The target is a Tsi6 domain-containing protein from Gammaproteobacteria.

Target sequence: MDQNQIKLDVCMKALQATEAKLKSRNALCGMYESVKNQLVFLIDYFDGNHTDLNRFKELSLGTIAVREVEDSDPEYAHLLKCAYYVAYQTMNRKRLSAEFINENT

Starting nanobody, numbered sequentially along the chain: QVQLVETGGGLVQPGGSLRLSCAASGFTFRVRYMGWARQVPGKGLEWVSYITSTGDTYYQDSVKGRFTISRDNAKSTVYLQMNSLKPEDTAVYYCATSPSSSIGRLEGVSWGQGTQVTVSS

This is the structural model for those sequences.
């Protein structure tokens, strides 16, 4: 399976969940807007439309997952962690692990 | 690179209709908010309408009920149907995109080149 398609799918799942969070009225809408912006960047990148690797250094998806949402919504936190993992591996020119691919196909 | 190309502007009489189109490329269209802003002669740039990635629509009060925004993700195109046009709608209309609702504040927005709409008898 093409790894870029897996990375795109992972980010799309996280984006779909984030959009559901944005539709629910809550005090964290600024945080979810930031998450959405980061995921749209990643989707652009994996879809072949963006080449600026410096934006990868600004990602906070992992921190948000463990610090802000893990306790209240561990399933959503998992989606953000997966998106961060694929971004981290891409930034460091590493392939996705076979275990990760198996769990996400 | 983001590219937005507007078409459909022109001269129309008061009460008339126009449909603007904006062809988009260089980004993943289906996850972006799309919208329209206008530059009215002698005034600043103002937002007109936007549509979210999930299809929710928003309008400036002065155009509600007269303008309809829509999108076709398969064609990477956003539309603005403008009915019951008034002289104060005369402006250069710009297609716009943003990752988020900041498009309603015209923040972090990428722009097209614009298309002239003139409403005059």

All structures and binding effects described here are computed predictions, and none has been measured.

The first design carries T28I, in the binder's CDR1. T28 lies against target I43 and hydrogen-bonds to target D44 and D47, with its backbone also bonding to D44. The mutation is predicted to destabilize the complex severely, and the starting design remains the parent. No reliable binding mode emerges. Isoleucine keeps threonine's branched shape but has no hydroxyl, so it probably leaves the two aspartates facing a hydrocarbon group that cannot bond to them.

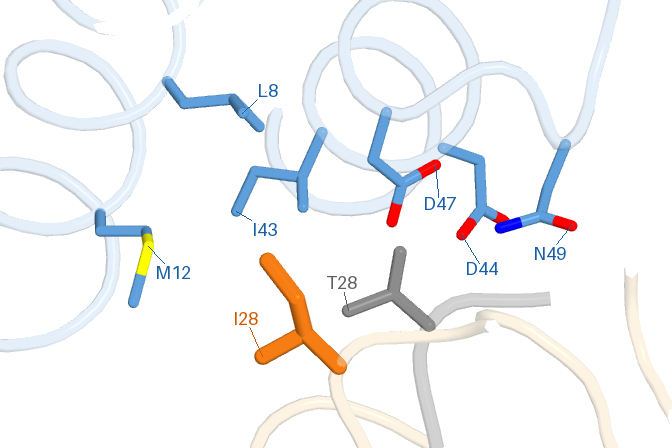
T28I near target I43, D44 and D47, with the old side chain in gray, the new one in orange and target residues in blue. Only one of the repeated predictions is pictured each time, with dashes for its possible hydrogen bonds; the discussion ignores those that don't recur across predictions.

T54W changes a CDR2 residue that only grazes target E19 and K23. Predicted binding is improved, and this design becomes the parent. The tryptophan rests against target E19, L22 and K23, and the binder settles into a somewhat different position. Binder R30 now meets target M12, and the backbone of binder V31 bonds to target K36. The broad indole ring likely covers a surface that threonine is too short to use: a leucine and the hydrocarbon stems of two charged residues.

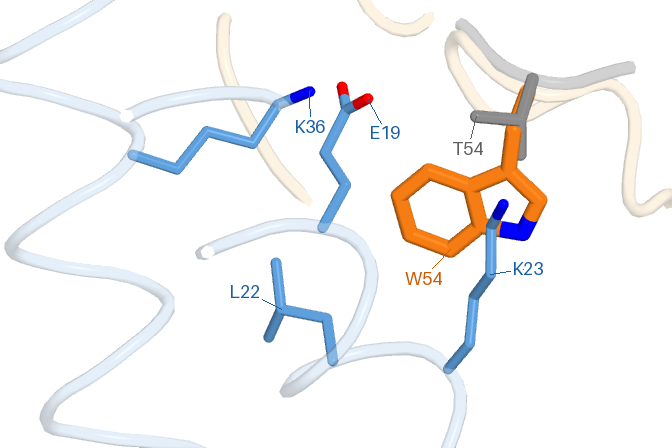
T54W with target E19, L22, K23 and K36.

In CDR1, R32 forms a salt bridge with target D44, and the next design replaces it through R32V. Computed binding goes down sharply. Valine makes only a glancing contact with target V40. Binder R30 picks up a salt bridge to target D47 but leaves M12, and binder W54 loses target L22. A short, neutral side chain cannot pair with D44, and the new salt bridge elsewhere apparently does not make up for these losses.

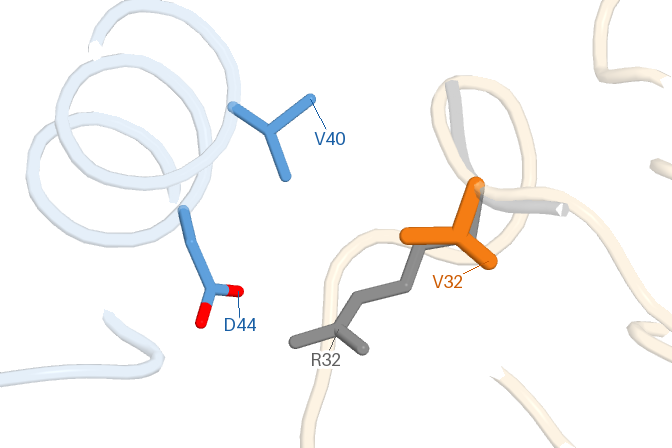
R32V with target V40 and D44.

Y33N alters the neighboring CDR1 position, where the tyrosine leans on target K36. This design scores far below the parent. Asparagine hardly reaches the lysine, and the bond between the binder's V31 backbone and K36 disappears too. The aromatic ring may be needed to hold the long, flexible lysine where other binder groups can bond to it.

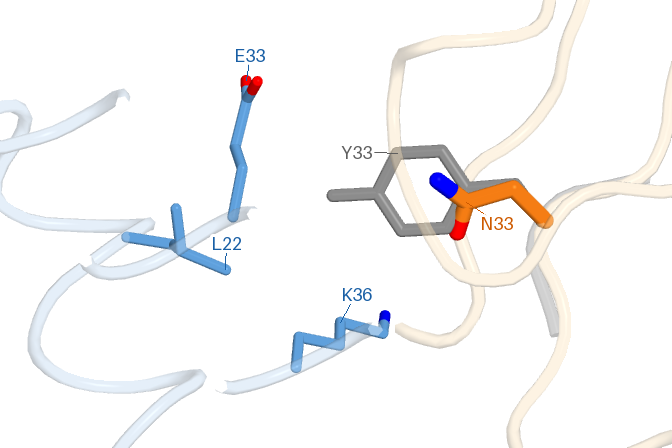
Y33N with target L22, E33 and K36.

S53, in CDR2, hydrogen-bonds to both E19 and K36 of the target. With S53Y, the predicted effect is strongly negative. The complex cannot be modelled with confidence, so no new contacts can be assigned. Tyrosine does keep a hydroxyl, but carries it at the end of a large ring, probably too far out for a site that serine already reaches.

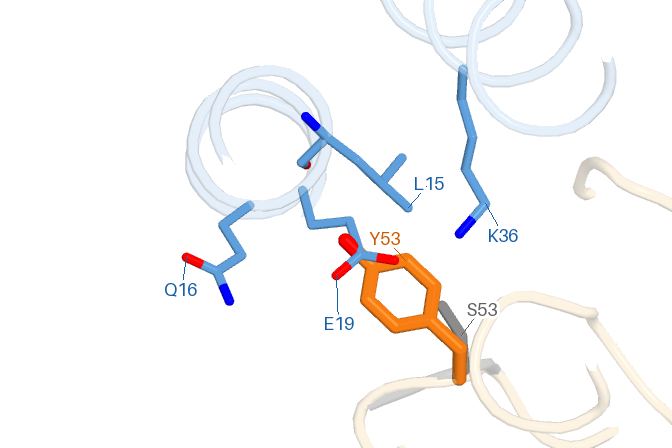
S53Y overlaid on the parent's pose, with target L15, Q16, E19 and K36.

T28N puts another polar residue in place of the CDR1 threonine that contacts target I43 and bonds to D44 and D47. Predicted binding is reduced. Asparagine keeps the I43 contact, the backbone bond to D44 and the bond to D47, but its side chain does not bond to D44. Binder R30 also loses target M12. Taken with T28I, this suggests that polarity helps here, and that threonine's hydroxyl is especially well placed to serve both aspartates.

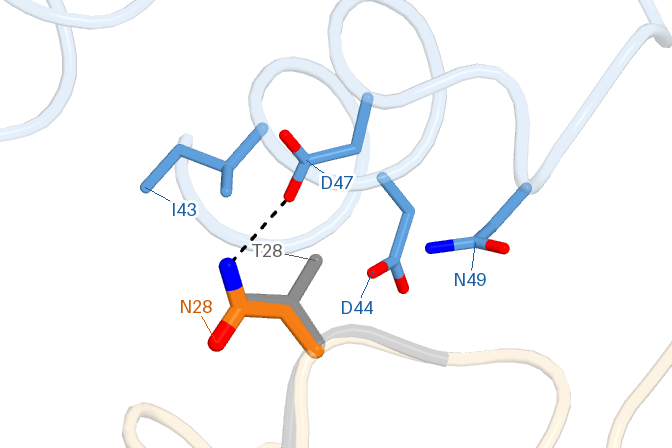
T28N with target I43, D44, D47 and N49.

V31 of CDR1 sits in a hydrophobic patch formed by target M12, L15, V40 and I43, while its backbone bonds to target K36. The mutation V31M is predicted to destabilize the complex greatly. The model finds no convincing placement for this binder. Methionine is suitably nonpolar, but it is longer and unbranched, and may not fit a space that valine already fills.

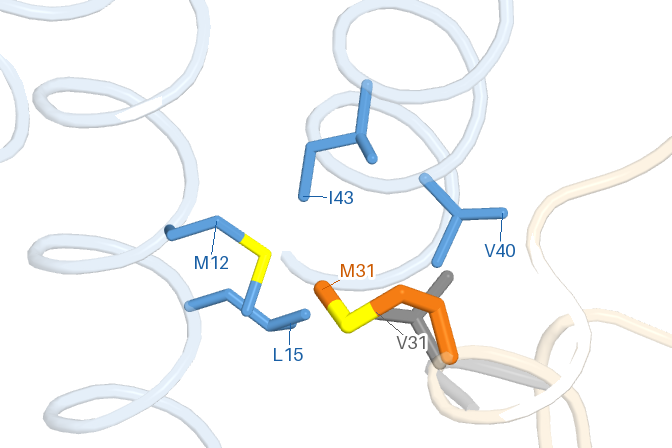
V31M overlaid on the parent's pose, with target M12, L15, V40 and I43.

S53I places a branched hydrocarbon at the CDR2 position where serine bonds to target E19 and K36. Computed binding falls steeply, and the binder's position on the target is left uncertain. Isoleucine can bond to neither charged group and adds bulk beside them. Since tyrosine fares similarly, the site appears to call for a side chain that is both small and polar.

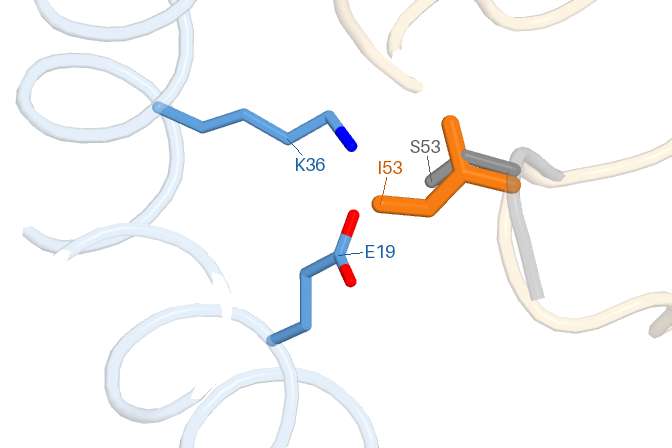
S53I overlaid on the parent's pose, with target E19 and K36.

In CDR3, P99 nestles against target N37 and V40. The design with P99T scores below the parent. Threonine retains both contacts and even adds a hydrogen bond to N37, while binder R30 comes away from target M12. The local contacts alone do not explain the drop. One possibility is that proline's ring, which restricts the backbone, holds CDR3 in a useful shape.

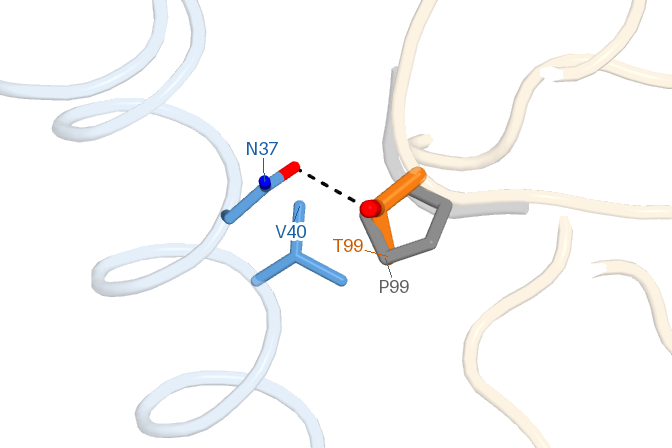
P99T with target N37 and V40.

R32F exchanges the CDR1 arginine, the salt-bridge partner of target D44, for an aromatic residue. Predicted binding is much reduced, and no dependable bound structure is obtained. Phenylalanine restores much of the bulk that valine lacks, but it is equally uncharged. The two results together point to the charge pair with D44 as something that size cannot replace.

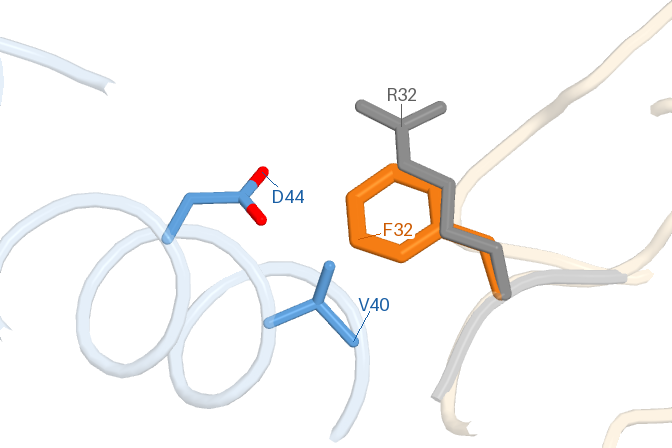
R32F overlaid on the parent's pose, with target V40 and D44.

W54L puts a smaller hydrophobic residue in CDR2, where tryptophan covers target E19, L22 and K23. The predicted effect is negative and large. The binder adopts another binding mode, in which the leucine touches target Q16 instead. Hydrophobic character alone seems insufficient: neither leucine nor the original threonine covers this patch, which probably takes a wide, flat ring.

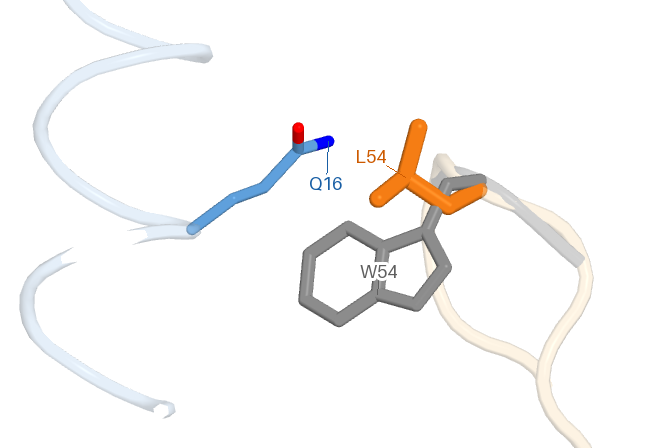
W54L with target Q16, the parent binder overlaid on the variant's pose.

S100, in CDR3, makes hydrogen bonds to target E33 and N37. Introducing S100H sends computed binding down by a wide margin. Histidine touches both residues but bonds to neither, and binder R30 loses its contact with target M12. The imidazole ring may be too bulky to sit comfortably this close to the target's helical surface.

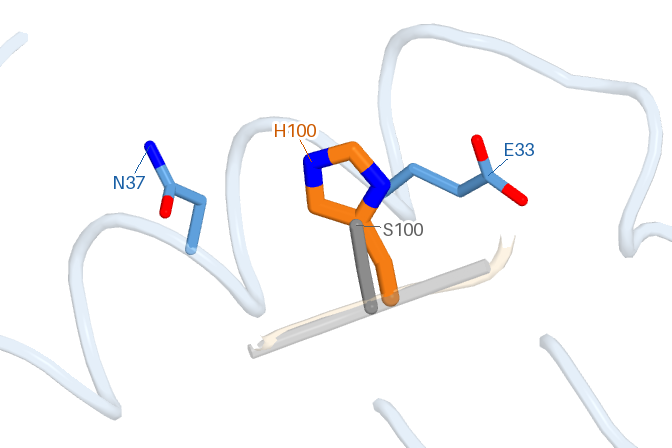
S100H with target E33 and N37.

V31W brings the largest side chain to the CDR1 position that contacts target M12, L15, V40 and I43 and bonds to K36 through its backbone. The design scores far below the parent, and its docking is too uncertain to interpret. As with methionine, overfilling is the likely cause. Tryptophan suits position 54, where the original residue hardly reaches the target, but valine here is already in close contact.

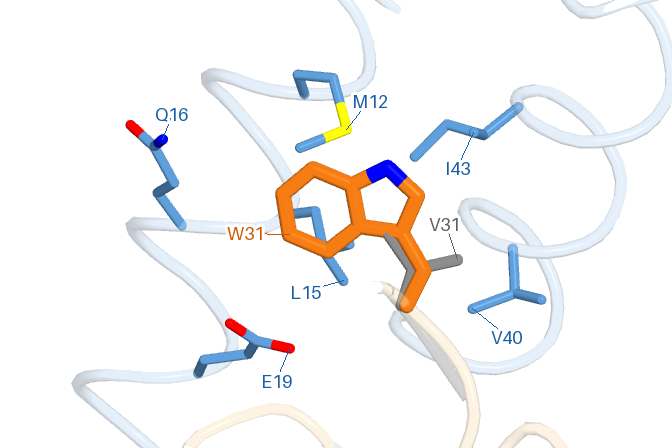
V31W overlaid on the parent's pose, with target M12, L15, Q16, E19, V40 and I43.

S100T adds a methyl group to the CDR3 serine that bonds to target E33 and N37. The mutation is predicted to stabilize the complex, and the design, now carrying T54W/S100T, becomes the parent. Threonine gives up both hydrogen bonds and lies against target E33 and K36, while the backbone of binder P99 gains a bond to K36. Binder R30 loses target M12 here too, so that contact seems dispensable. Histidine also loses serine's bonds, which suggests that the difference between the two mutations lies in fit, with the compact threonine letting the loop settle against K36.

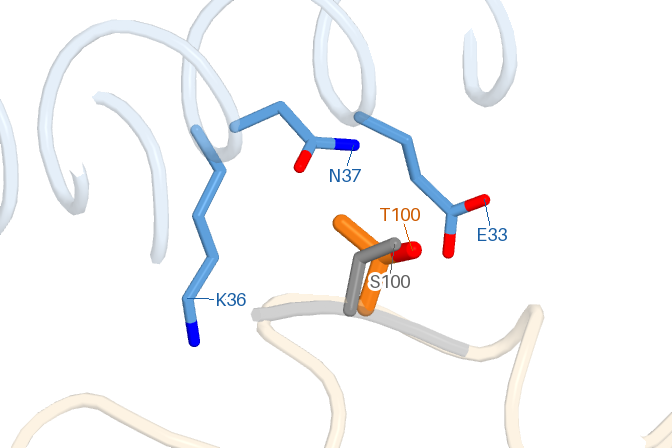
S100T with target E33, K36 and N37.

G26P changes a CDR1 glycine at the rim of the interface, in faint contact with N49 in a target loop. Predicted binding is reduced. Proline brushes N49 just as lightly, so the contacts offer no explanation. Its rigid ring may impose a backbone shape that suits the start of CDR1 less well.

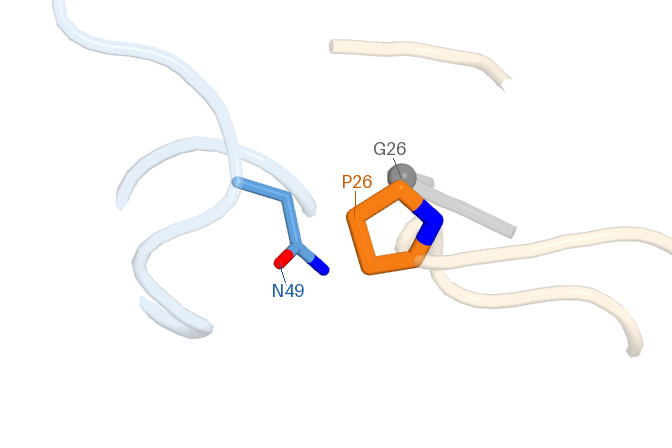
G26P with target N49.

G26D puts a negative charge on the same rim position, where glycine just skims target N49. Predicted binding is essentially unchanged, and the parent keeps its glycine. Aspartate likewise makes only marginal contact with N49. There seems to be room for a side chain here, which fits the idea that proline's cost comes from its backbone.

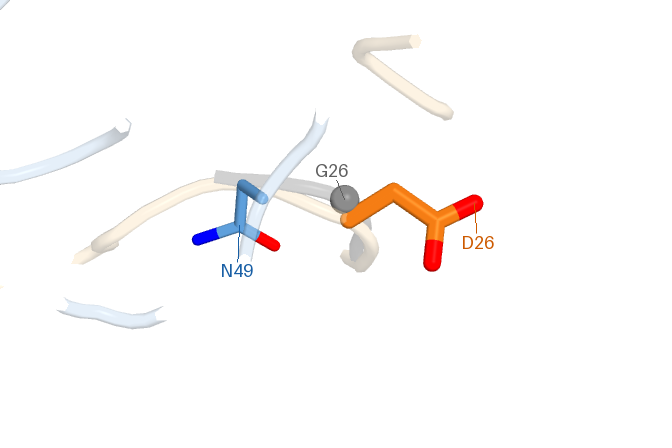
G26D with target N49.

P99S replaces the CDR3 proline, which in the current parent touches target N37 and V40 and bonds to target K36 through its backbone. Computed binding goes down. Serine hydrogen-bonds to N37 and stays against V40, and binder Y33 gains contact with K36, but the backbone bond from position 99 is lost. Both serine and threonine add a bond to N37 and still score below proline, so its ring and rigidity are probably worth more than that bond.

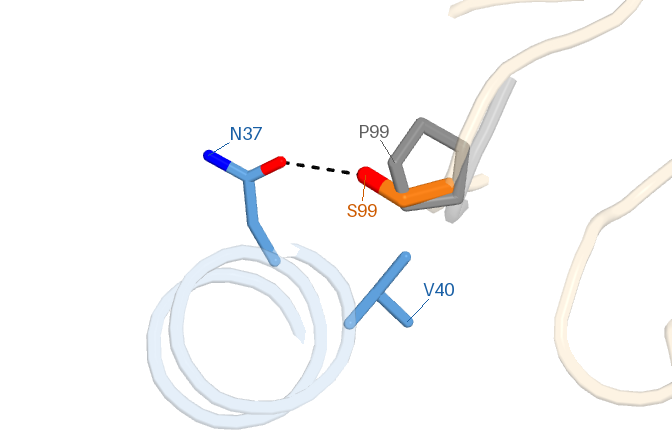
P99S with target N37 and V40.

F27, in CDR1, has only slight contact with target D44 and N49. The predicted effect of F27L is strongly negative. Leucine still grazes N49, but the binder as a whole docks differently. Such light contacts cannot account for so large a change. Phenylalanine at this position often tucks into the nanobody itself, so it may support the loop that presents binder T28, V31 and R32.

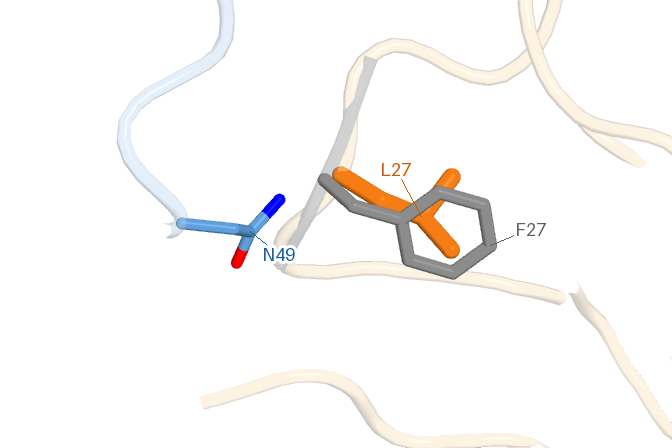
F27L with target N49, the parent binder overlaid on the variant's pose.

R32K keeps a positive charge at the CDR1 position where arginine pairs with target D44. The design scores below the parent. Lysine preserves the salt bridge and adds contact with target V40, but the backbone of binder P99 no longer bonds to target K36. The penalty is smaller than for valine or phenylalanine, although those were compared with an earlier parent. Charge therefore seems to be the main requirement, with arginine's longer reach and flat guanidinium group perhaps giving better geometry.

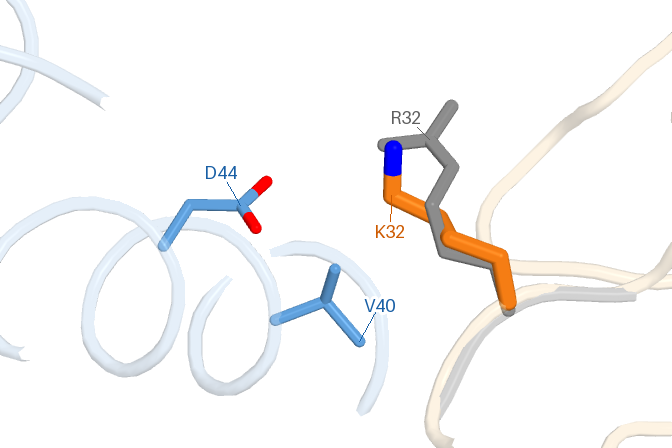
R32K with target V40 and D44.

The best design overall is T54W/S100T. It has a confidently modelled interface, and its predicted binding is much better than that of the starting nanobody.

Final sequence: QVQLVETGGGLVQPGGSLRLSCAASGFTFRVRYMGWARQVPGKGLEWVSYITSWGDTYYQDSVKGRFTISRDNAKSTVYLQMNSLKPEDTAVYYCATSPTSSIGRLEGVSWGQGTQVTVSS

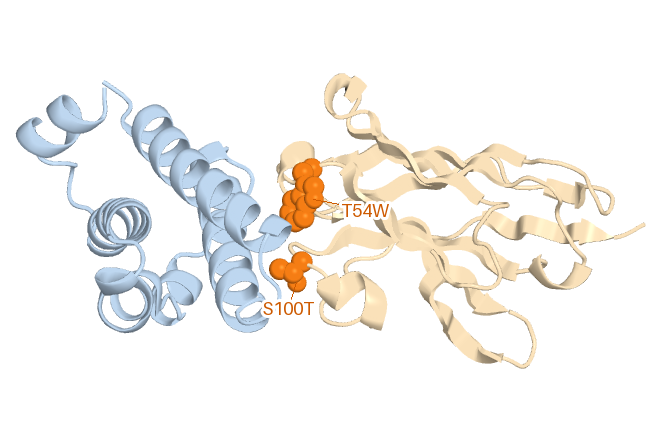
The whole final complex, with the target in pale blue, the binder in pale orange and the side chains of T54W and S100T as orange spheres.

The predictions favor a binder that meets this mostly helical surface with closely sized side chains. In CDR1, position 31 wants a compact hydrophobic residue, valine, against target M12, L15 and V40. Target D44 and D47 want polar partners, with threonine best at binder position 28 and a positive charge, preferably arginine, at 32. The aromatic residues F27 and Y33 are worth keeping despite their limited direct contact, whereas position 26 tolerates aspartate as well as glycine.

In CDR2, the predictions favor a small hydrogen-bonding serine at 53, between target E19 and K36, beside a large tryptophan at 54 spread over target E19, L22 and K23. In CDR3, they favor proline at 99 against target N37 and V40, and threonine at 100 against target E33 and K36. Binder S101 also bonds to target E33, though it is never varied. Target K36 links all three loops, and both retained mutations bring it a new hydrogen bond from the binder's backbone.

The changes to avoid, by these predictions, are added bulk at binder positions 31 and 53, a ring as large as histidine's at 100, loss of the hydroxyl at 28 or the charge at 32, smaller replacements for the aromatics at 27, 33 and 54, proline at 26, and trading the proline at 99 for an extra side-chain hydrogen bond.